The starting design is an 81-residue helical minibinder set against a TonB C-terminal domain-containing protein from Hymenobacter.

Target sequence, possibly one domain of the protein: MKYFSLLLLLLPGLPARAQRLVLPSGEYMDTTSARQPPCPTYGVRYYSVQGKYPRSSSTLATEAQAFLRQQKQAYAGSGYVTFRFVIDCAGHRQPRVQVLQTDAQYHDYHFNSALVEALYAYFQTLTEWRVGRLQDKAVNYIAYLTFKIKDGNVVAVVP

Starting binder: DVLEEFKEFLKMPKNPDDAAVQKKFRNMSDEELEKIAKELKKYNLDDKKEHKKAVKALMKKFGLSKAEATFLTYIYRDASQ

Structure prediction before any mutation:
Amino acid sequence: MKYFSLLLLLLPGLPARAQRLVLPSGEYMDTTSARQPPCPTYGVRYYSVQGKYPRSSSTLATEAQAFLRQQKQAYAGSGYVTFRFVIDCAGHRQPRVQVLQTDAQYHDYHFNSALVEALYAYFQTLTEWRVGRLQDKAVNYIAYLTFKIKDGNVVAVVP
Amino acid sequence: DVLEEFKEFLKMPKNPDDAAVQKKFRNMSDEELEKIAKELKKYNLDDKKEHKKAVKALMKKFGLSKAEATFLTYIYRDASQ
């Protein structure tokens, strides 16, 4: 028998929808690495595991705007602030958080840092992230929270 | 309003994981997005079987790839929560 089975050369691999958790280039609110956990080193997109935060988008928007109002500062600018982060297989948000900012026309833009820091402070109060499961196995997932800003006010949150 | 949230979710800024798909739908007319939302409204997207049917319907009716249709069904489901 001279034919070698290529199946024997297959390494244990990532699930079909998984991706390796690499650090994308860009701006970060926090670059601290999580050193633990016993989780796999890959993740899926939040929507593959229904990883949306368990609070409605409209409630998040109302809460975020109320949080900004409590800062007793006037904010300006219109556009989008997005946090990109990982929720680990235990449902804990990893400390590394990327921030992406655009104007209302989706061009690169930077809001005043006080607004972004206030949104980040609100974001950090969110601790009810779901455990993501793929085929009944807990996995890491990549999640996003986008704040739509109009004249310095939160008018929507996505997702 | 699910339709308005669906359109808003699709017009969010690029992210490093879905940039190509986001660009396509961010540039799509509101009229075409509304036709897609009308189709998706017909399905219970929390049901695995119905979700699969919705993906196939989008591929057939709007000429979308499986990846594109799957993305839209997830976004619409999120907008409905």

The binder's first helix and the loop after it lie across the target's strands, while its fifth helix rests beside the target's Tyr46 and Tyr47. Every structure and binding outcome here is computed, with nothing measured. Each mutant makes its substitutions in the running best binder, initially the starting design.

## Positions 17 and 46

What comes of changing aspartates 17 and 46 to asparagine? Asp17, in the binder's loop, forms a salt bridge with target Arg84 and hydrogen bonds with target Gln19, Arg45 and Tyr144. Binder Asp46 only grazes target Gln50.

Prediction: The mutant is expected to bind more weakly and has no reliable placement. Losing the charge opposite Arg84 is a plausible cause, though neither substitution is isolated.

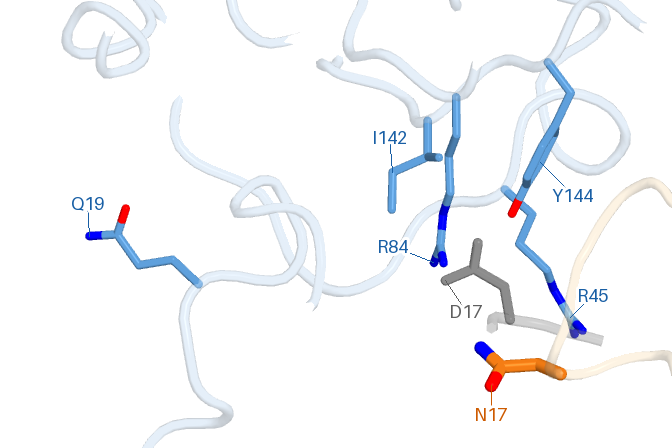
Aspartate 17 to asparagine near target Arg45, Arg84 and Tyr144, with the old side chain gray, the new one orange and target residues blue. Only one of the repeated predictions is pictured each time, with dashes for its possible hydrogen bonds; the text counts only contacts that most of the models share.

## Positions 14 and 74

What about lysine 14 to isoleucine with tyrosine 74 to glycine? The loop lysine brushes target Leu100, and the fifth-helix tyrosine rests against target Tyr47.

Prediction: Modelled binding stays about level, so neither is kept. Ile14 meets target Thr146, while Gly74 hardly reaches Tyr47. A gain and a loss may be cancelling.

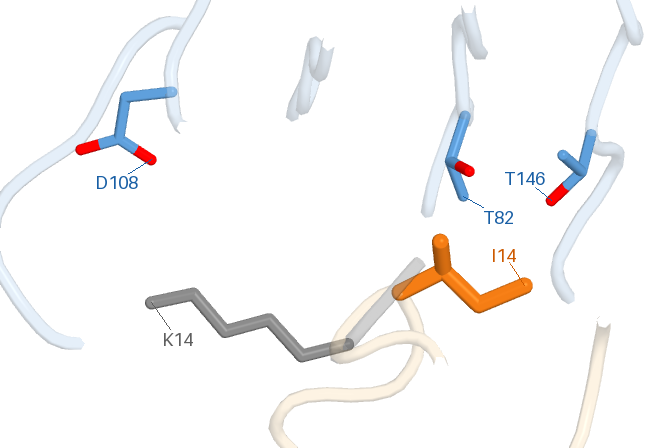
Lysine 14 to isoleucine, with target Thr82, Asp108 and Thr146.

## Position 13

How does proline 13 to phenylalanine fare? This loop proline nestles against target Tyr80, Thr102, Tyr106 and Thr146.

Prediction: Computed binding is essentially unchanged, and the starting design stays. The new ring touches target Thr82 and Tyr144 instead, apparently an even trade.

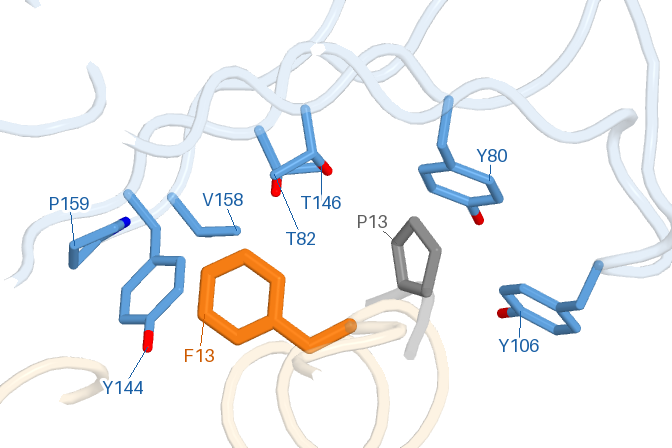
Proline 13 to phenylalanine among target Tyr80, Thr82, Tyr106 and Tyr144.

## Position 18

What does aspartate 18 to arginine do? The loop aspartate pairs with the charge of target Arg45 and hydrogen-bonds to target Tyr47.

Prediction: This mutant is predicted to bind far more weakly. No dependable pose emerges, probably because a positive side chain now faces the positive Arg45.

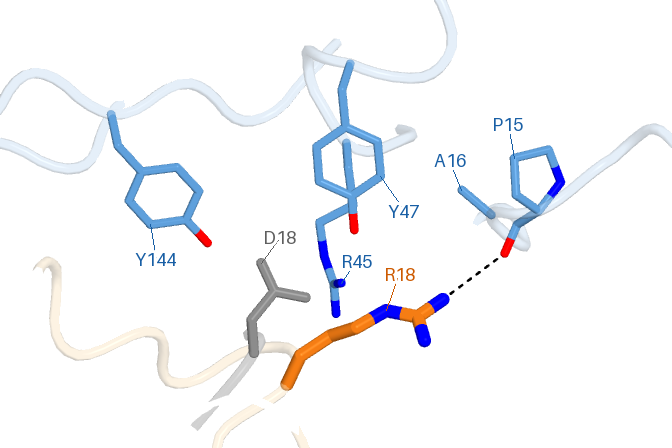
Aspartate 18 to arginine beside target Arg45 and Tyr47.

## Positions 13 and 46

What if proline 13 to methionine accompanies aspartate 46 to asparagine? The proline sits by target Tyr80 and Tyr106, and the aspartate just reaches target Gln50.

Prediction: The pair is predicted to bind more tightly and becomes the running best. Met13 contacts target Thr82, while Asn46 has no lasting partner. Binder Glu8 gains a hydrogen bond to target Tyr80, and binder Lys14 a salt bridge to target Asp108. Removing proline may let the loop settle differently, but either substitution could be responsible.

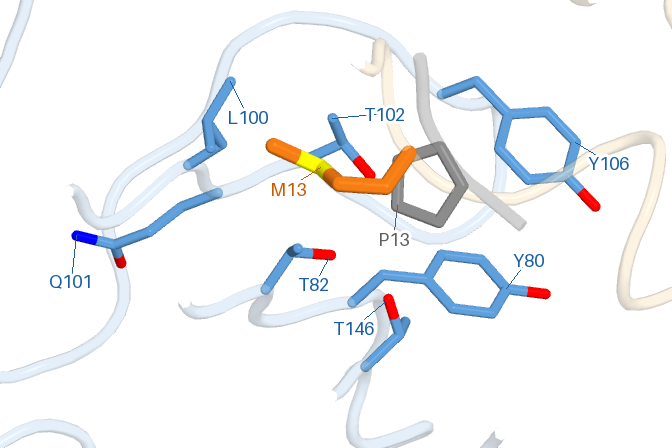
Proline 13 to methionine, with target Tyr80, Thr82 and Tyr106.

## Positions 59 and 71

Where do methionine 59 to glutamine and phenylalanine 71 to tyrosine lead? The fourth-helix methionine has no regular target contact, and the fifth-helix phenylalanine leans on target Tyr47.

Prediction: Tighter binding is expected, and both carry forward. Tyr71 still meets Tyr47, and Gln59 stays off the interface. The binder shifts, bringing its Phe9 to target Ser57 and its Met12 to target Lys148 and Ala156, while its Glu8 leaves target Tyr80. This repacking may explain the gain, which neither substitution can claim alone.

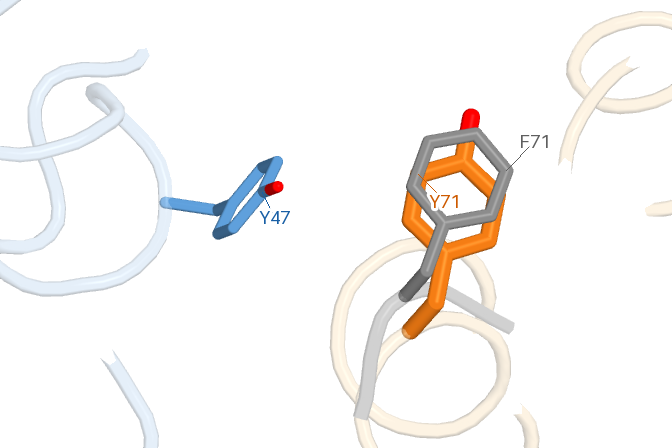
Phenylalanine 71 to tyrosine next to target Tyr47.

## Positions 17 and 18

What follows from aspartate 17 to asparagine plus aspartate 18 to glutamine? These acids pair with target Arg84 and Arg45, respectively.

Prediction: The mutant is modelled as binding far more weakly, with no trustworthy pose. Amides can hydrogen-bond but cannot form salt bridges, which suggests that charge matters here.

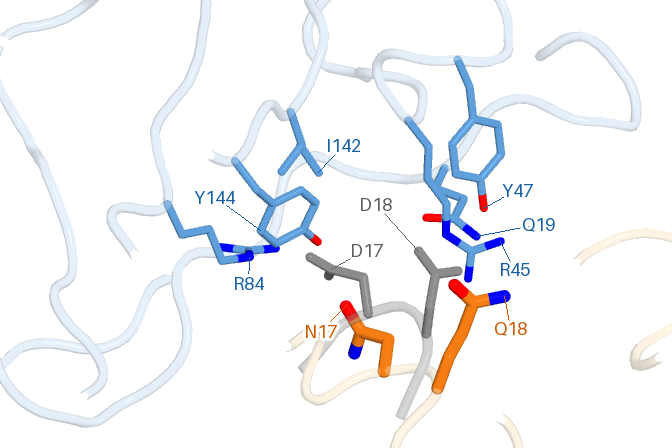
Aspartate 17 to asparagine and aspartate 18 to glutamine, near target Arg45, Tyr47 and Arg84.

## Position 17

What about aspartate 17 to tyrosine alone? The aspartate links target Gln19, Arg45, Arg84 and Tyr144.

Prediction: Expected binding drops sharply, and the binder's placement becomes uncertain. A bulky neutral ring probably cannot reproduce the small acid's network.

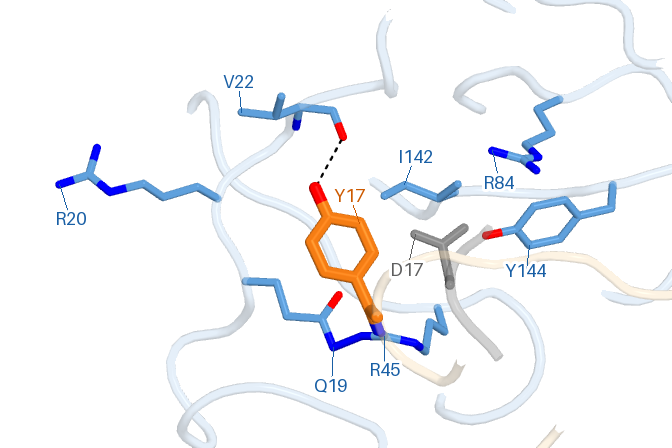
Aspartate 17 to tyrosine among target Gln19, Arg45, Arg84 and Tyr144.

## Position 78

How does aspartate 78 to tyrosine play out? From the fifth helix, the aspartate hydrogen-bonds to target Tyr46 and lies against target Lys52.

Prediction: Much weaker binding is predicted, without a clear pose. The ring may break that hydrogen bond, crowd the site or suit the nearby positive lysine less well.

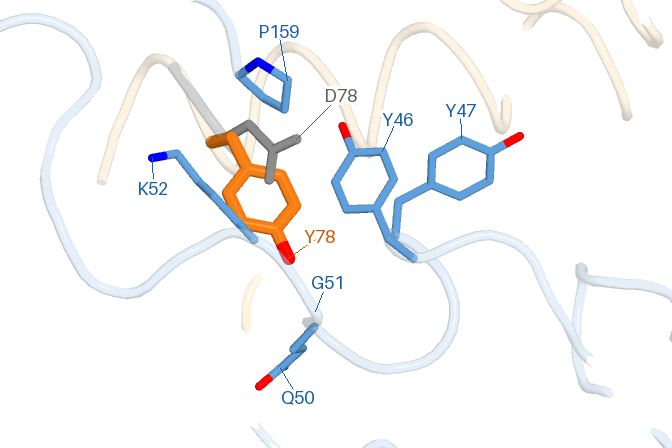
Aspartate 78 to tyrosine, overlaid on the earlier design's pose, with target Tyr46 and Lys52.

## Positions 16 and 26

What happens with proline 16 to glycine and arginine 26 to lysine? The loop proline touches target Arg84 and Leu100, and the second-helix arginine lies along target Tyr106.

Prediction: This mutant is expected to bind far more weakly and cannot be placed reliably. Glycine may loosen the loop carrying the binder's two aspartates, although the lysine could contribute.

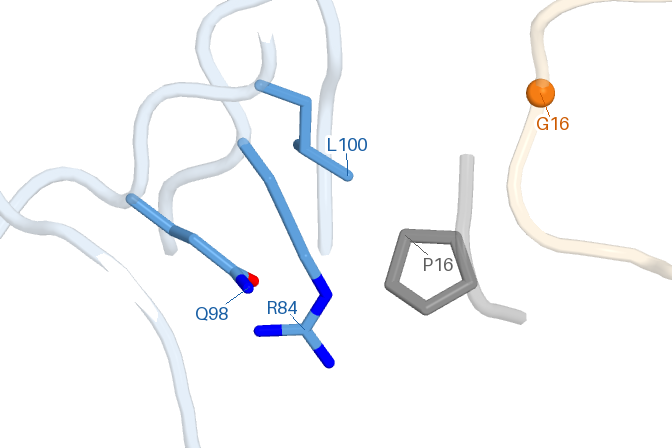
Proline 16 to glycine, overlaid on the earlier design's pose, with target Arg84 and Leu100.

## Positions 26 and 81

What of arginine 26 to tyrosine with glutamine 81 to lysine? The arginine contacts target Tyr106, while the terminal glutamine skims target Lys52.

Prediction: Computed binding weakens. Neither new residue holds a target contact, and binder Phe9, Met12 and Met13 each lose some packing. Those losses may outweigh a new hydrogen bond from binder Asn15 to target Tyr144.

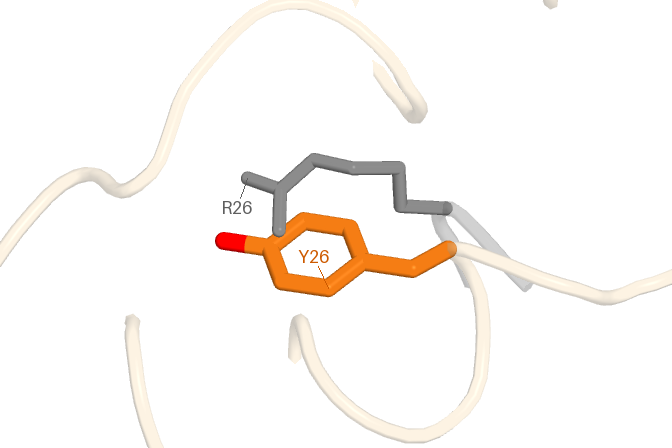
Arginine 26 to tyrosine, with the old binder overlaid on the new pose and no target residue near enough to draw.

## Positions 9 and 16

How do phenylalanine 9 to histidine and proline 16 to asparagine fare? The first-helix phenylalanine covers target Ser57, Val158 and Pro159, and the proline meets target Arg84 and Leu100.

Prediction: The pair is predicted to bind far more weakly, with no convincing pose. Lost nonpolar packing or a floppier loop could be responsible.

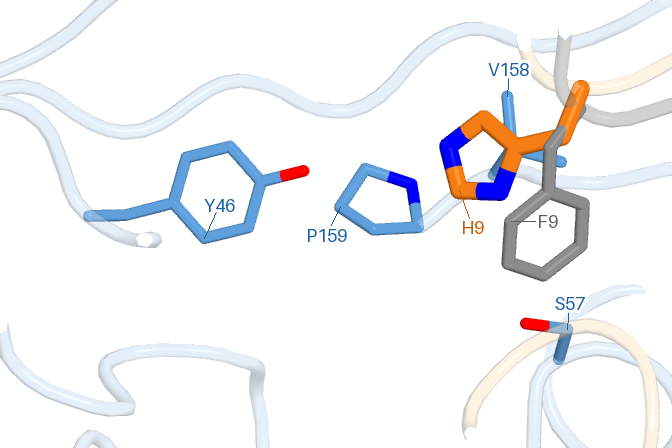
Phenylalanine 9 to histidine near target Ser57, Val158 and Pro159.

## Position 14

What does lysine 14 to isoleucine do by itself? In the running best, the lysine lies against target Thr102.

Prediction: The mutant is predicted to bind far more tightly and becomes the running best. Ile14 tucks against target Tyr80 and Tyr106, and its backbone hydrogen-bonds to target Thr82. Binder Met13 also reaches target Val158. These aromatic rings probably favor a hydrophobic neighbor. Earlier, Gly74 or the different surrounding sequence may have hidden the benefit.

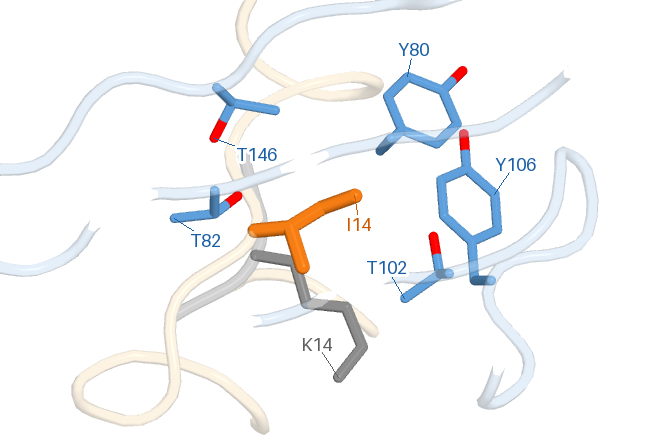
Lysine 14 to isoleucine among target Tyr80, Thr82 and Tyr106.

## Positions 14 and 77

What comes of isoleucine 14 to valine with arginine 77 to lysine? The isoleucine touches target Tyr80 and Tyr106. The fifth-helix arginine hydrogen-bonds to target Tyr47's backbone and rests on target Gln50.

Prediction: Weaker binding is expected. Val14 keeps the same partners, whereas Lys77 loses the hydrogen bond and scarcely reaches Gln50. That points toward position 77 without clearing the smaller valine.

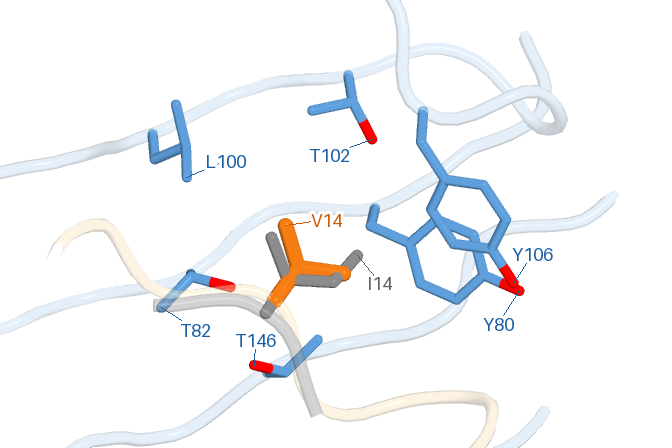
Isoleucine 14 to valine, with target Tyr80, Thr82 and Tyr106.

## Positions 71 and 81

What if tyrosine 71 to phenylalanine joins glutamine 81 to methionine? The tyrosine sits against target Tyr47, and the glutamine grazes target Lys52.

Prediction: Modelled binding is far weaker. Phe71 touches target Arg45 and Tyr47, and Met81 finds target Val158, but the pose moves and binder Ile14 loses its backbone bond to target Thr82. Either substitution may be pulling the binder out of position.

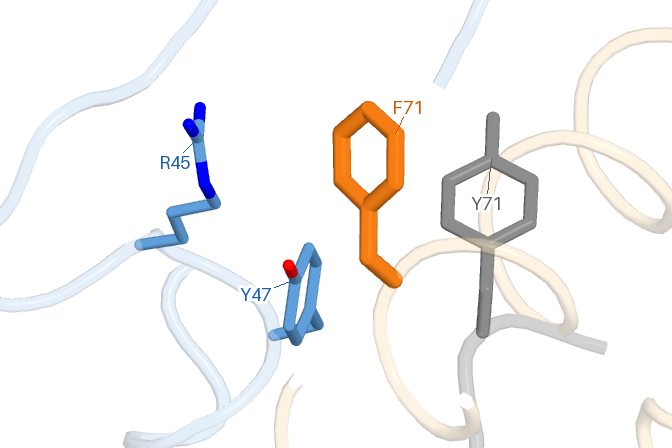
Tyrosine 71 to phenylalanine beside target Arg45 and Tyr47.

## Position 9

How about phenylalanine 9 to aspartate? The ring lies over target Ser57, Val158 and Pro159.

Prediction: Computed binding hardly changes, so the running best stands. Asp9 makes only glancing contact, and binder Asp78 loses its bond to target Tyr46. New links may compensate, including a salt bridge from binder Glu5 to target Lys52 and a backbone bond from binder Ile14 to target Thr146.

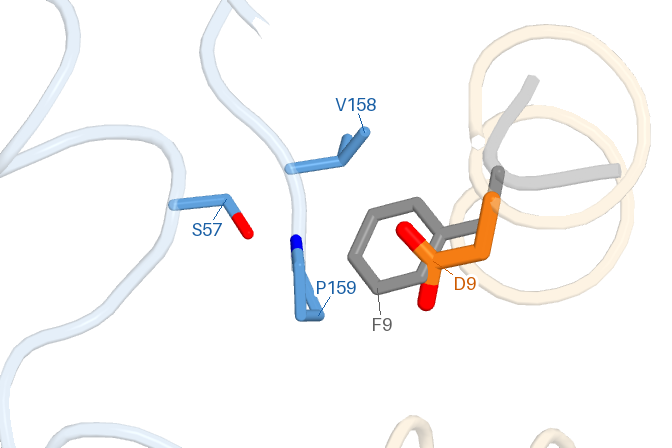
Phenylalanine 9 to aspartate, with target Ser57, Val158 and Pro159.

## Positions 26 and 74

What results from arginine 26 to threonine and tyrosine 74 to phenylalanine? The old residues contact target Tyr106 and Tyr47, respectively.

Prediction: The mutant is expected to bind far more weakly. Phe74 keeps Tyr47, but Thr26 has no stable partner, and binder Phe9, Met12 and Met13 each lose a contact. Threonine may be too short, though the missing tyrosine hydroxyl could also matter.

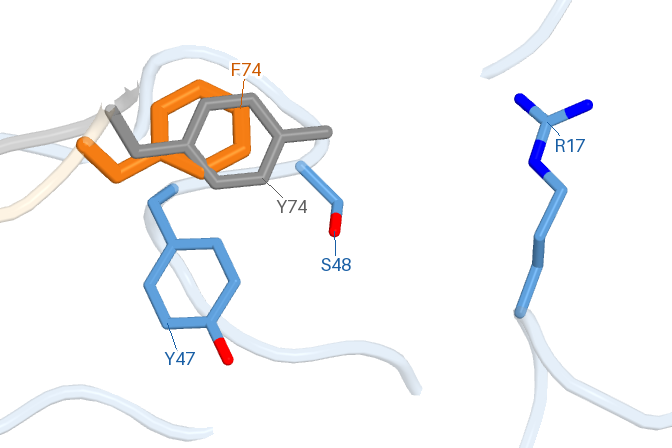
Tyrosine 74 to phenylalanine near target Arg17, Tyr47 and Ser48.

## What the predictions favor

The best design overall: DVLEEFKEFLKMMINPDDAAVQKKFRNMSDEELEKIAKELKKYNLNDKKEHKKAVKALQKKFGLSKAEATYLTYIYRDASQ

It carries proline 13 to methionine, lysine 14 to isoleucine, aspartate 46 to asparagine, methionine 59 to glutamine and phenylalanine 71 to tyrosine. It is predicted to bind far more tightly than the start, through a confidently modelled interface.

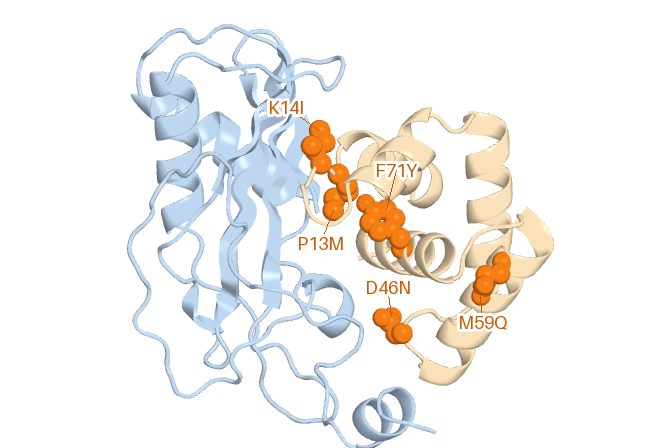
The final complex, with the target pale blue, the binder pale orange and side chains that differ from the start as orange spheres.

The predictions favor a binder loop that is hydrophobic at one end and acidic at the other. The binder's Met12, Met13 and Ile14 cover the surface around target Tyr80, Tyr106 and Val158, with isoleucine giving the clearest single gain. Its Asp17 and Asp18 supply negative charge opposite target Arg84 and Arg45.

On the fifth helix, the favored set is Tyr71, Tyr74 and Arg77 around target Tyr47, plus Asp78 beside target Tyr46 and Lys52. Binder Pro16 and Arg26 also look worth keeping, although of these six only Asp78 is tested alone. Binder position 9 is more forgiving, at least of aspartate. The predictions argue against neutralizing or reversing the loop's acidic pair, putting tyrosine at binder position 17 or 78, and assuming that similar side chains are interchangeable.